# Designing a minibinder against a hemerythrin-like protein

The target is a hemerythrin-like domain-containing protein from Actinomycetes, and the sequence used may represent a single domain. The binding site lies near its C-terminus, where nonpolar helical surfaces and adjoining loops are flanked by lysines and arginines.

Target sequence: MLVHRVFRREFRILPALIRAAPPGDTTRAEVIGSHLANVAGALHHHHEAEDELLWPVMLDRVGLRADLVHRMEAQHERLGGLLGSIDDLTARWRAEAAADVRDQLADVLAQASVALDEHLGDEERELLPLVSEHVTPAEWQALNERGREAIPKNKLALVFVGAILEEANPKERAMFLAQLPAPARLLWRLFGAGVYARSRDKIRRG

Starting design: SEKLERFRDKLIDKFIKAIYDGNPDPEEMAKAIIKMIRKFLKANGDDEEVDKLIKKMKKAVKALEKAQ

Modelled complex:
Amino acid sequence: MLVHRVFRREFRILPALIRAAPPGDTTRAEVIGSHLANVAGALHHHHEAEDELLWPVMLDRVGLRADLVHRMEAQHERLGGLLGSIDDLTARWRAEAAADVRDQLADVLAQASVALDEHLGDEERELLPLVSEHVTPAEWQALNERGREAIPKNKLALVFVGAILEEANPKERAMFLAQLPAPARLLWRLFGAGVYARSRDKIRRG
Amino acid sequence: SEKLERFRDKLIDKFIKAIYDGNPDPEEMAKAIIKMIRKFLKANGDDEEVDKLIKKMKKAVKALEKAQ
Repeated sequence: MLVHRVFRREFRILPALIRAAPPGDTTRAEVIGSHLANVAGALHHHHEAEDELLWPVMLDRVGLRADLVHRMEAQHERLGGLLGSIDDLTARWRAEAAADVRDQLADVLAQASVALDEHLGDEERELLPLVSEHVTPAEWQALNERGREAIPKNKLALVFVGAILEEANPKERAMFLAQLPAPARLLWRLFGAGVYARSRDKIRRG
Repeated sequence: SEKLERFRDKLIDKFIKAIYDGNPDPEEMAKAIIKMIRKFLKANGDDEEVDKLIKKMKKAVKALEKAQ
């Protein structure tokens, strides 16, 4: 899944960016912190969609392999706890940019990055083959539509498209863009690369 | 310019919301976008930039029509 690359990448790079932010620099903390809140929120909703729309279907159909689905549920619960800590620390860091809060946030985020990489690896390697056997195209589409509901109804939608496409090859890029409504494809063609590049550079280069 | 970029961001936000609310026809949306940009750039005395952007948008609309 292309969206998994976004979560892996952003969780991997953010701890170092956070640690590099000067104490007291609430402008820098807001730039990074609002981005982190957006990515963490998208991950939370991605997992909520799976918890609500995917796991029940899988548990009904996979039979003897229900223990795999329960393992995925447990990984979501652990990540949910880490995301809760991240949400609290992010709000506190954005307020004052305190060095101790900054360092705690970076530490928790690094832990979440490891847990996420393991979870997404297990999901892609072990679960997705069973999804292809047991989940209908319509059910899969409903899951993806539910996940997209979490994307803010502003230019951040184009930022997320850019984040998804950053590591996409030409075939993956074409397939993803074809799923967008025609007016969304128009906005992407007109403004998308520029909007994403500006947002990315502000976050990564400060 | 920073003023132009803020205008583009506001324009994008408006049309992203419109897409979610009603999924507008892409040609009608392109016309609305051109109208807003033309008004903005003329108010700032930059008619050459208006013409360049309109040309780019016409190409983008044609590319979408060809793909349909």

Every structure and every effect on binding described here is a computational prediction rather than a measurement.

The binder has 68 residues in three helices, so any residue numbered above 68 belongs to the target. Initially, helix 1 lies against Leu158, Leu187 and Phe191, with Glu5 and Asp9 forming salt bridges to Arg198 and Lys155. Helix 2 meets the region around Pro183, and helix 3 covers Leu186, Arg189 and Leu190. Each round applies several changes together to the best design so far, so their individual effects can only be inferred.

## Round 1: Leu11→Ala, Asp13→Met, Phe15→Ile

Predicted binding with these changes worsens sharply, and they are dropped. No reliable complex emerges. Leu11 and Phe15 originally cover Phe191 and Leu187, while Asp13 hydrogen-bonds to the Lys155 backbone. Shrinking both nonpolar side chains and removing the carboxylate plausibly undermines the grip of helix 1.

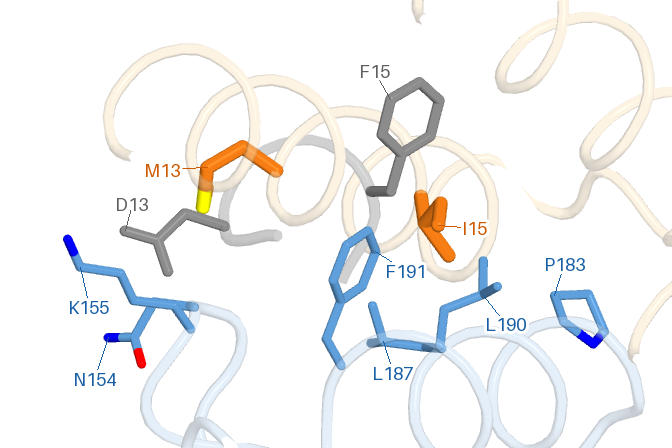
Asp13→Met and Phe15→Ile near target Asn154, Lys155 and Leu187, with old side chains gray, new ones orange and target residues blue. Only one of the repeated predictions is pictured each time, with dashes for its possible hydrogen bonds; the description keeps to bonds found in a majority of the models.

## Round 2: Ile12→Ala, Ile16→Val, Asn23→Ser

This variant's affinity is estimated to be lower than that of the starting design, which is retained. Ala12 keeps Lys155 but no longer reaches Leu158 or Phe191, and Val16 holds only Lys153. The binder shifts and the Asp9 salt bridge breaks, suggesting that too much nonpolar bulk is gone. Loop position 23 has little contact either way.

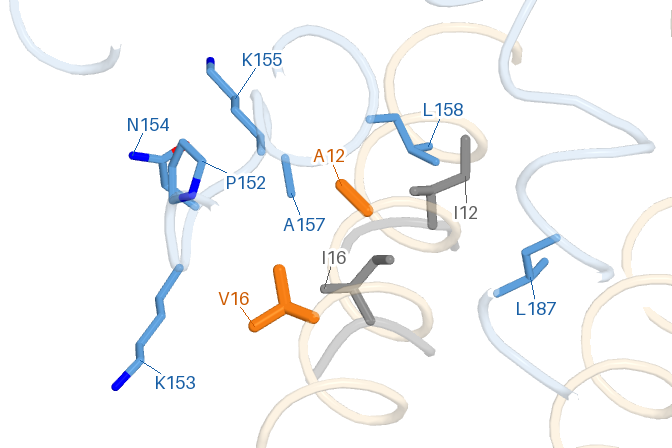
Ile12→Ala and Ile16→Val beside target Lys153, Lys155 and Leu158.

## Round 3: Glu5→Gln, Leu11→Phe, Ala60→Ser

In this variant, modelled recognition of the target is poorer, so the starting design stays. Neutral Gln5 touches Arg198 without a salt bridge, while Phe11 still meets Phe191. Ser60, in helix 3, adds a hydrogen bond to Arg189, but Ile16 loses Leu187. The extra bond evidently does not rescue the combination.

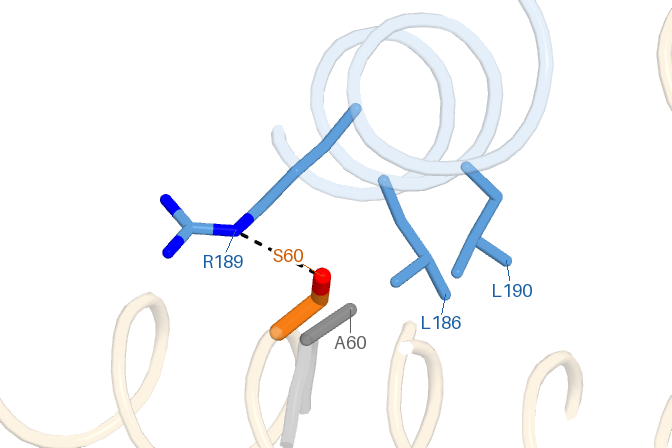
Ala60→Ser beside target Leu186, Arg189 and Leu190.

## Round 4: Asp9→Glu, Phe15→Tyr, Met29→Leu

This variant is predicted to perform far worse against the target and is discarded. It cannot be placed with confidence. Glu9 lengthens the partner of Lys155, Tyr15 adds a hydroxyl near Leu187, and branched Leu29 replaces a flexible methionine that spans Pro183, Leu186 and Leu187. Even conservative changes can apparently disturb the fit.

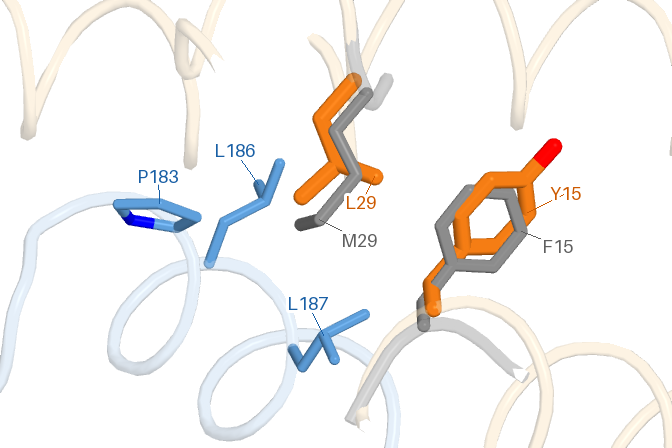
Phe15→Tyr and Met29→Leu near target Pro183, Leu186 and Leu187.

## Round 5: Ile16→Thr, Lys17→Arg, Ile33→Leu

These changes cost predicted affinity and are not kept. Smaller, more polar Thr16 retains Lys153 and Asn154 but gives up Ala157, Leu158 and Leu187, a nonpolar patch that may suit a hydroxyl poorly. Arg17 settles against Lys153, Leu33 in helix 2 stays peripheral, and Met29 loses Leu187.

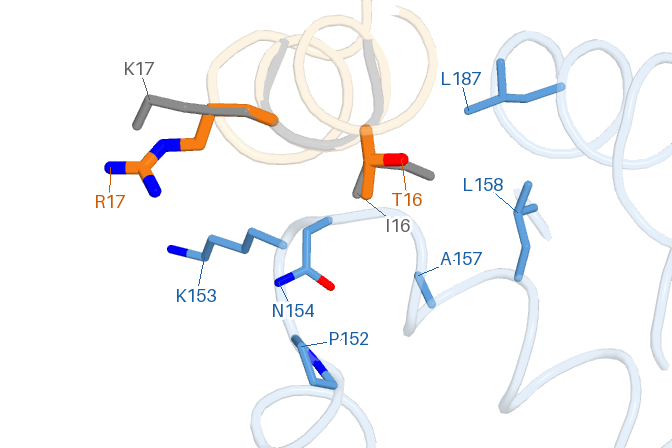
Ile16→Thr and Lys17→Arg near target Lys153, Asn154 and Leu158.

## Round 6: Phe15→Tyr, Ile16→Val, Tyr20→Phe

The model suggests that these changes enhance recognition, and the variant becomes the best design so far. Tyr15 keeps Leu187, and Phe20 adds Ile151 to its contact with Lys153, perhaps because a ring without a hydroxyl suits this nonpolar neighbour. Val16 gives up the same contacts as threonine but remains nonpolar. Both Tyr15 and Val16 appear in earlier rejected variants, so their accompanying changes clearly matter.

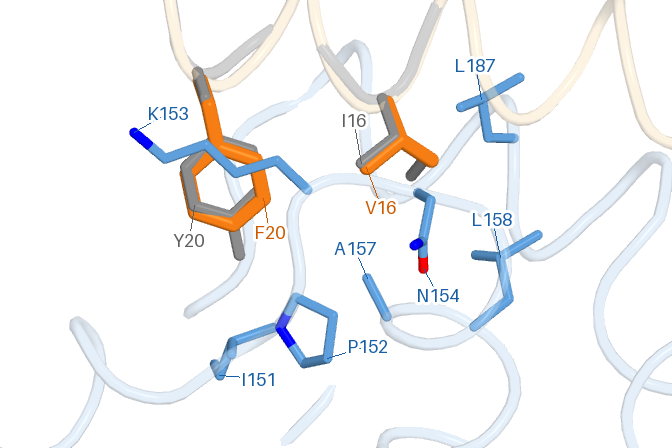
Ile16→Val and Tyr20→Phe beside target Ile151, Lys153 and Asn154.

## Round 7: Glu5→Gln, Ile19→Phe, Asp47→Glu

Computed binding worsens with this set, leaving the round 6 design in place. Phe19 keeps Pro183 and Ala184 and extends to Pro181, but Asp9 loses Lys155, which pairs with Asp13 instead, and Ile12 loses Leu158. The larger ring may displace helix 1. Positions 5 and 47 contribute little contact before or after.

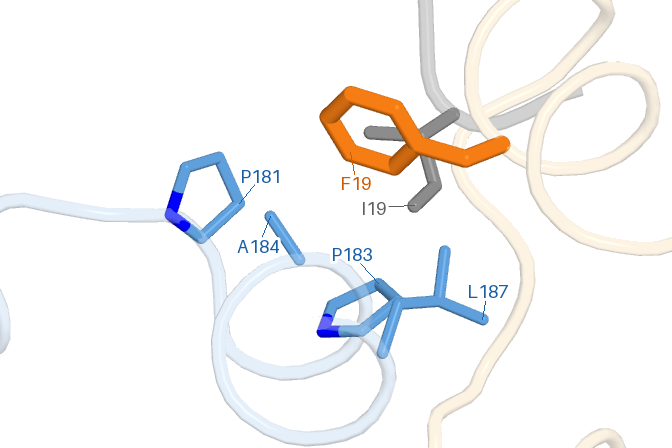
Ile19→Phe beside target Pro181, Pro183 and Ala184.

## Round 8: Ile19→Phe, Pro26→Ala, Lys59→Gln

Affinity is estimated to be much lower than that of the best design so far, and the variant is rejected. Phe19 now leaves Pro183 and Ala184 and only grazes Pro181. Ala26, in helix 2, loses Ala182, and Ile12 loses Phe191. Position 59 stays clear of the target, so poorer packing around Pro183 is the likelier cause.

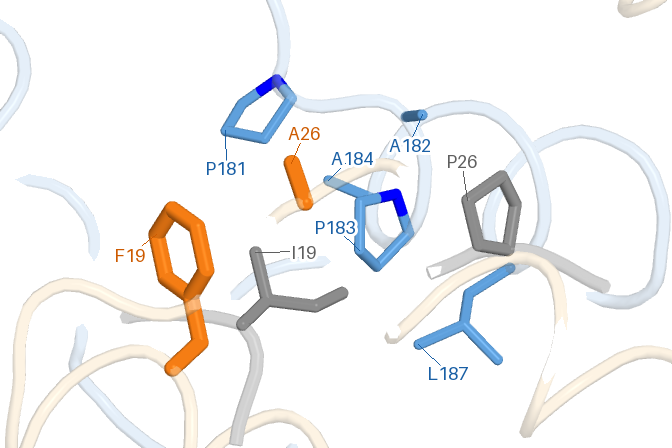
Ile19→Phe and Pro26→Ala around target Pro181, Ala182 and Pro183.

## Round 9: Ile12→Ala, Ile19→Phe, Lys31→Arg

Predicted recognition is poorer here, and the round 6 design stands. Ala12 keeps Phe191 but loses Lys155 and Leu158, again appearing too short to span them. Phe19 adds Pro181, while Arg31 stays off the interface. Asp9 turns from Lys155 to Arg198, consistent with helix 1 sitting differently.

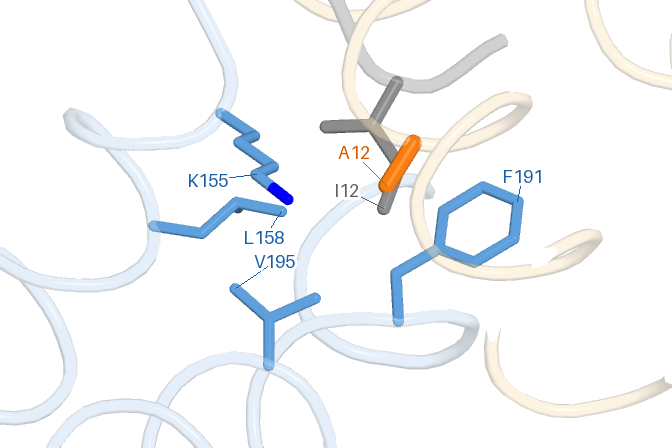
Ile12→Ala among target Lys155, Leu158 and Phe191.

## Round 10: Val16→Thr, Pro24→Val, Lys59→Asp

In the model, this variant performs far worse than the best design so far and is set aside. The contacts do not explain why: Thr16 keeps Lys153 and Asn154, Val24 keeps Pro183, and Asp59 merely brushes Arg189. Added polarity at position 16, or a looser loop without its proline, could contribute.

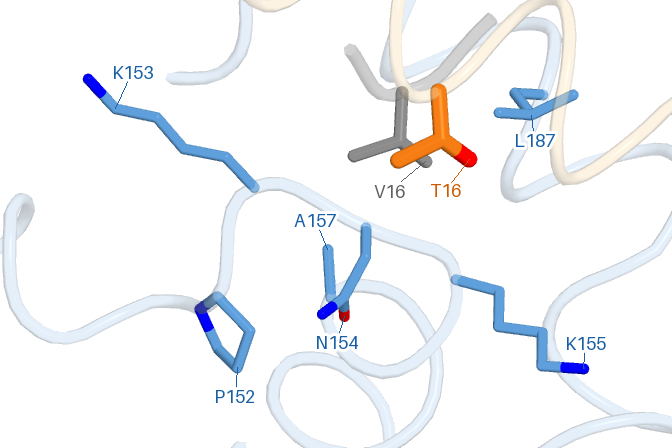
Val16→Thr beside target Lys153 and Asn154.

## Round 11: Ile12→Leu, Pro26→Leu, Leu64→Ala

As a result of these changes, predicted affinity is gained, and all three are carried forward. Leu12 preserves the contacts with Lys155, Leu158 and Phe191. Leu26 keeps Ala182 and trades Pro183 for Leu186, while Ala64 gains a backbone hydrogen bond to Arg185. Met57 now reaches Leu186, Ala67 meets Arg185 and Arg8 adds Val195, although Lys56 releases Leu190 and Pro24 loosens from Pro183. Redistributing bulk may let helices 2 and 3 close more snugly around Leu186.

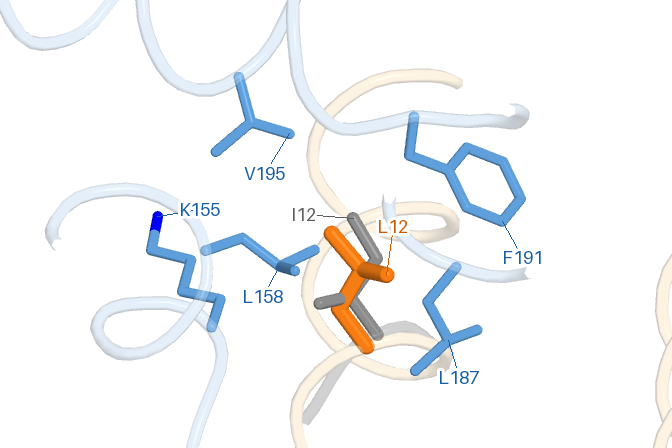
Ile12→Leu among target Lys155, Leu158 and Phe191.

## Round 12: Arg8→Val, Leu26→Ala, Phe40→Tyr

The model suggests that this combination severely hinders recognition, so it is abandoned. No dependable binding arrangement is found. Valine lacks the long chain that Arg8 lays across Phe191 and Val195, and alanine probably cannot bridge Ala182 and Leu186. Phe40 has no stable target contact, so any effect there is likely indirect.

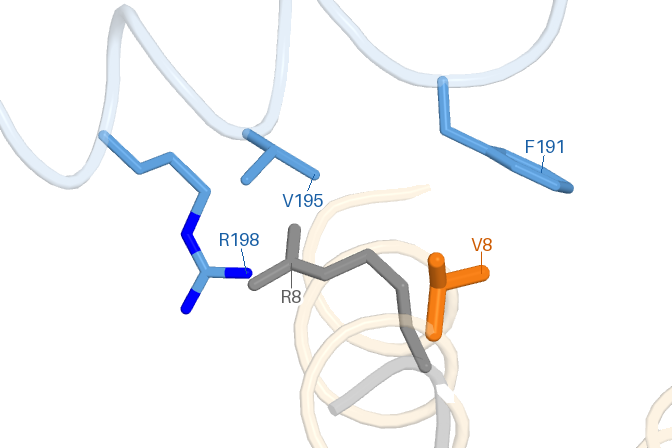
Arg8→Val near target Phe191, Val195 and Arg198.

## Round 13: Glu5→Val, Lys17→Ile, Met29→Arg

Predicted binding worsens greatly with these changes, and the round 11 design remains. The complex is too uncertain to read. Arg29 would bring a charge among nonpolar Pro183, Leu186 and Leu187, a plausible source of the penalty. Val5 also cannot pair with Arg198, whereas the replaced Lys17 only skims Lys153.

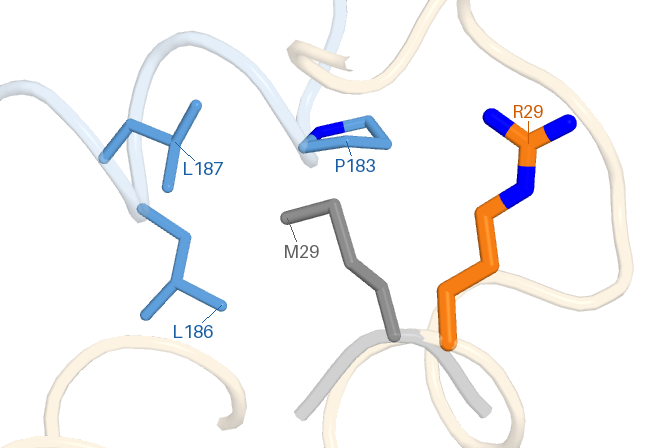
Met29→Arg near target Pro183, Leu186 and Leu187, with the variant overlaid on the earlier design's pose.

## Round 14: Glu5→Asp, Lys59→Asp, Ala67→Ser

This variant's affinity is estimated to be close to that of the best design so far, which it does not replace. Shorter Asp5 loses Arg198, Arg8 loses Val195, and Ser67 loosens from Arg185, suggesting that these outlying contacts are dispensable. Asp59 again just brushes Arg189, making it an unlikely sole cause of the decline in round 10.

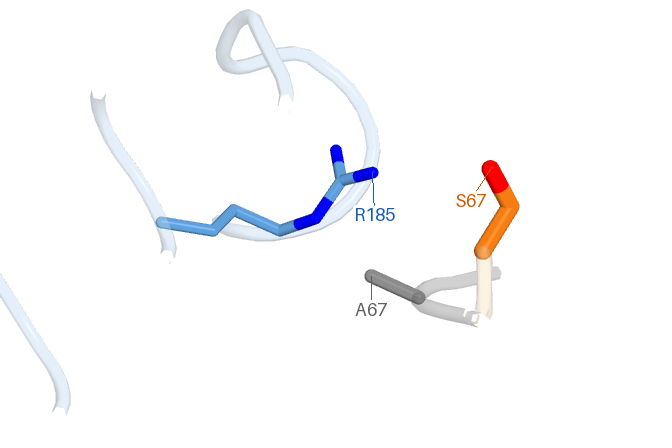
Ala67→Ser beside target Arg185.

## Round 15: Arg8→Lys, Leu26→Phe, Ala67→Tyr

Modelled recognition is poorer in this variant, which is not adopted. The new rings reach further, Phe26 adding Pro183 and Tyr67 adding Ala178. However, Lys8 loses Val195, Leu11 loses Phe191, and Asp13 exchanges its hydrogen bond to the Lys155 backbone for a salt bridge. The added bulk may come at the expense of how helix 1 sits.

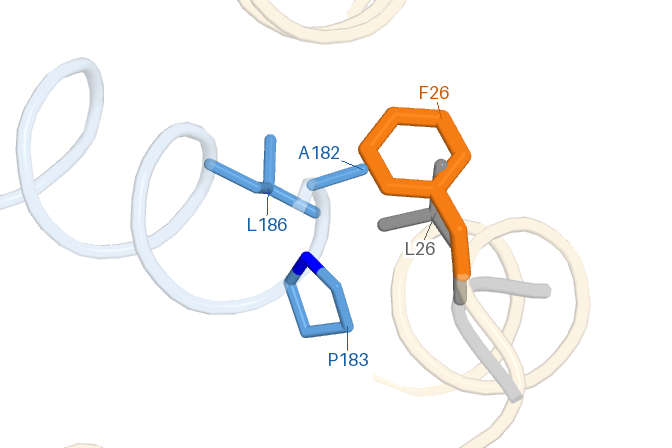
Leu26→Phe beside target Ala182, Pro183 and Leu186.

## Round 16: Leu11→Met, Lys17→Asn, Ile33→Pro

This variant is expected to perform far worse against the target and is dropped. The model cannot settle on a bound position. Met11 alters the packing on Phe191, while positions 17 and 33 previously make only glancing contacts. Proline cannot donate a helical backbone hydrogen bond, so Pro33 may distort helix 2 itself.

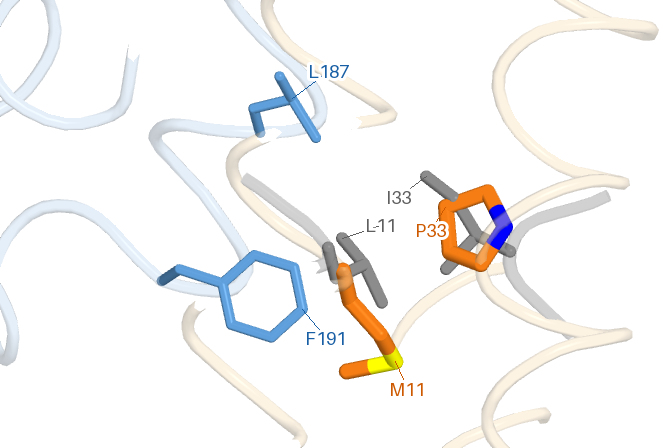
Leu11→Met and Ile33→Pro near target Leu187 and Phe191, with the variant overlaid on the earlier design's pose.

## Round 17: Tyr15→Glu, Pro24→Phe, Ala30→Ser

These changes lower predicted affinity and are not retained. Glu15 still touches Leu187, but a carboxylate is probably a poorer partner for leucine than an aromatic ring. Positions 24 and 30 remain marginal. Helix 3 also loosens, with Met57 losing Leu186, Ala63 losing Arg189 and Ala64 losing its hydrogen bond.

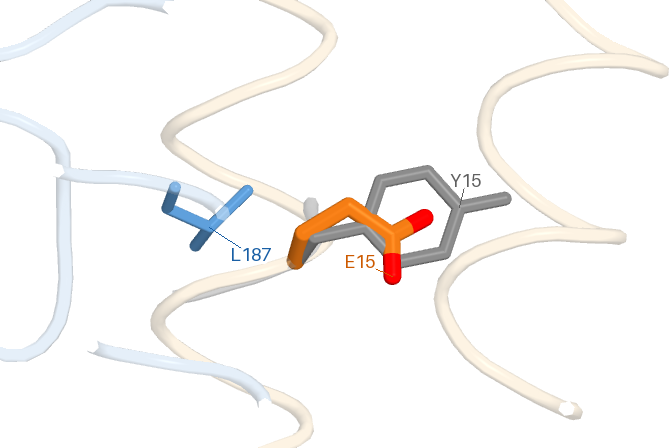
Tyr15→Glu beside target Leu187.

## The final design

The best design overall comes from round 11. It combines Phe15→Tyr, Ile16→Val and Tyr20→Phe with Ile12→Leu, Pro26→Leu and Leu64→Ala. It is predicted to bind better than the starting design, through a confidently modelled interface.

Final sequence: SEKLERFRDKLLDKYVKAIFDGNPDLEEMAKAIIKMIRKFLKANGDDEEVDKLIKKMKKAVKAAEKAQ

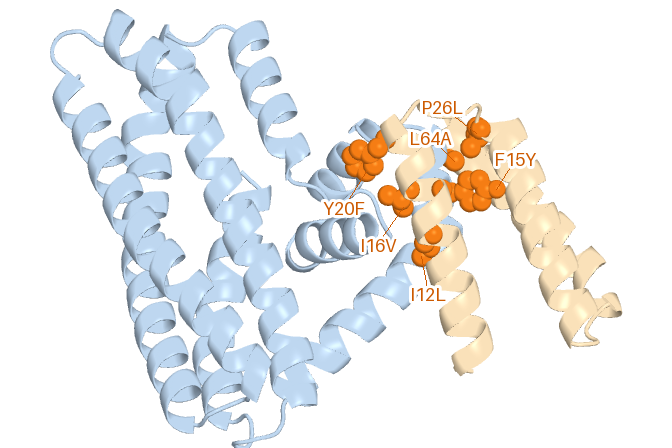
The final complex, with the target pale blue, the binder pale orange and side chains that differ from the start shown as orange spheres.

## What the target wants from a binder

The predictions favor a largely nonpolar face on helix 1: Leu11 against Phe191, leucine or isoleucine at position 12 between Leu158 and Phe191, and an aromatic ring at 15 on Leu187. Val16 and Phe20 suit the loop from Ile151 to Asn154, and Ile19 suits Pro183 and Ala184. Around Leu186, the preferred arrangement is Leu26, Met29, Met57 and Val61, with a small Ala64 allowing the backbone to bond with Arg185.

At the margins, the favored designs keep Arg8 over Phe191 and Val195, and Asp9 and Asp13 beside Lys155. The salt bridge from Glu5 to Arg198 appears optional.

The predictions disfavor variants with alanine at 12 or 26, threonine at 16, phenylalanine at 19, charge at 15 or 29, a replacement for Leu11, or proline at 33 within helix 2. Each of these is tested only alongside other changes, so the advice is provisional. Overall, the predictions favor well-fitted nonpolar packing over simply adding bulk or polar bonds.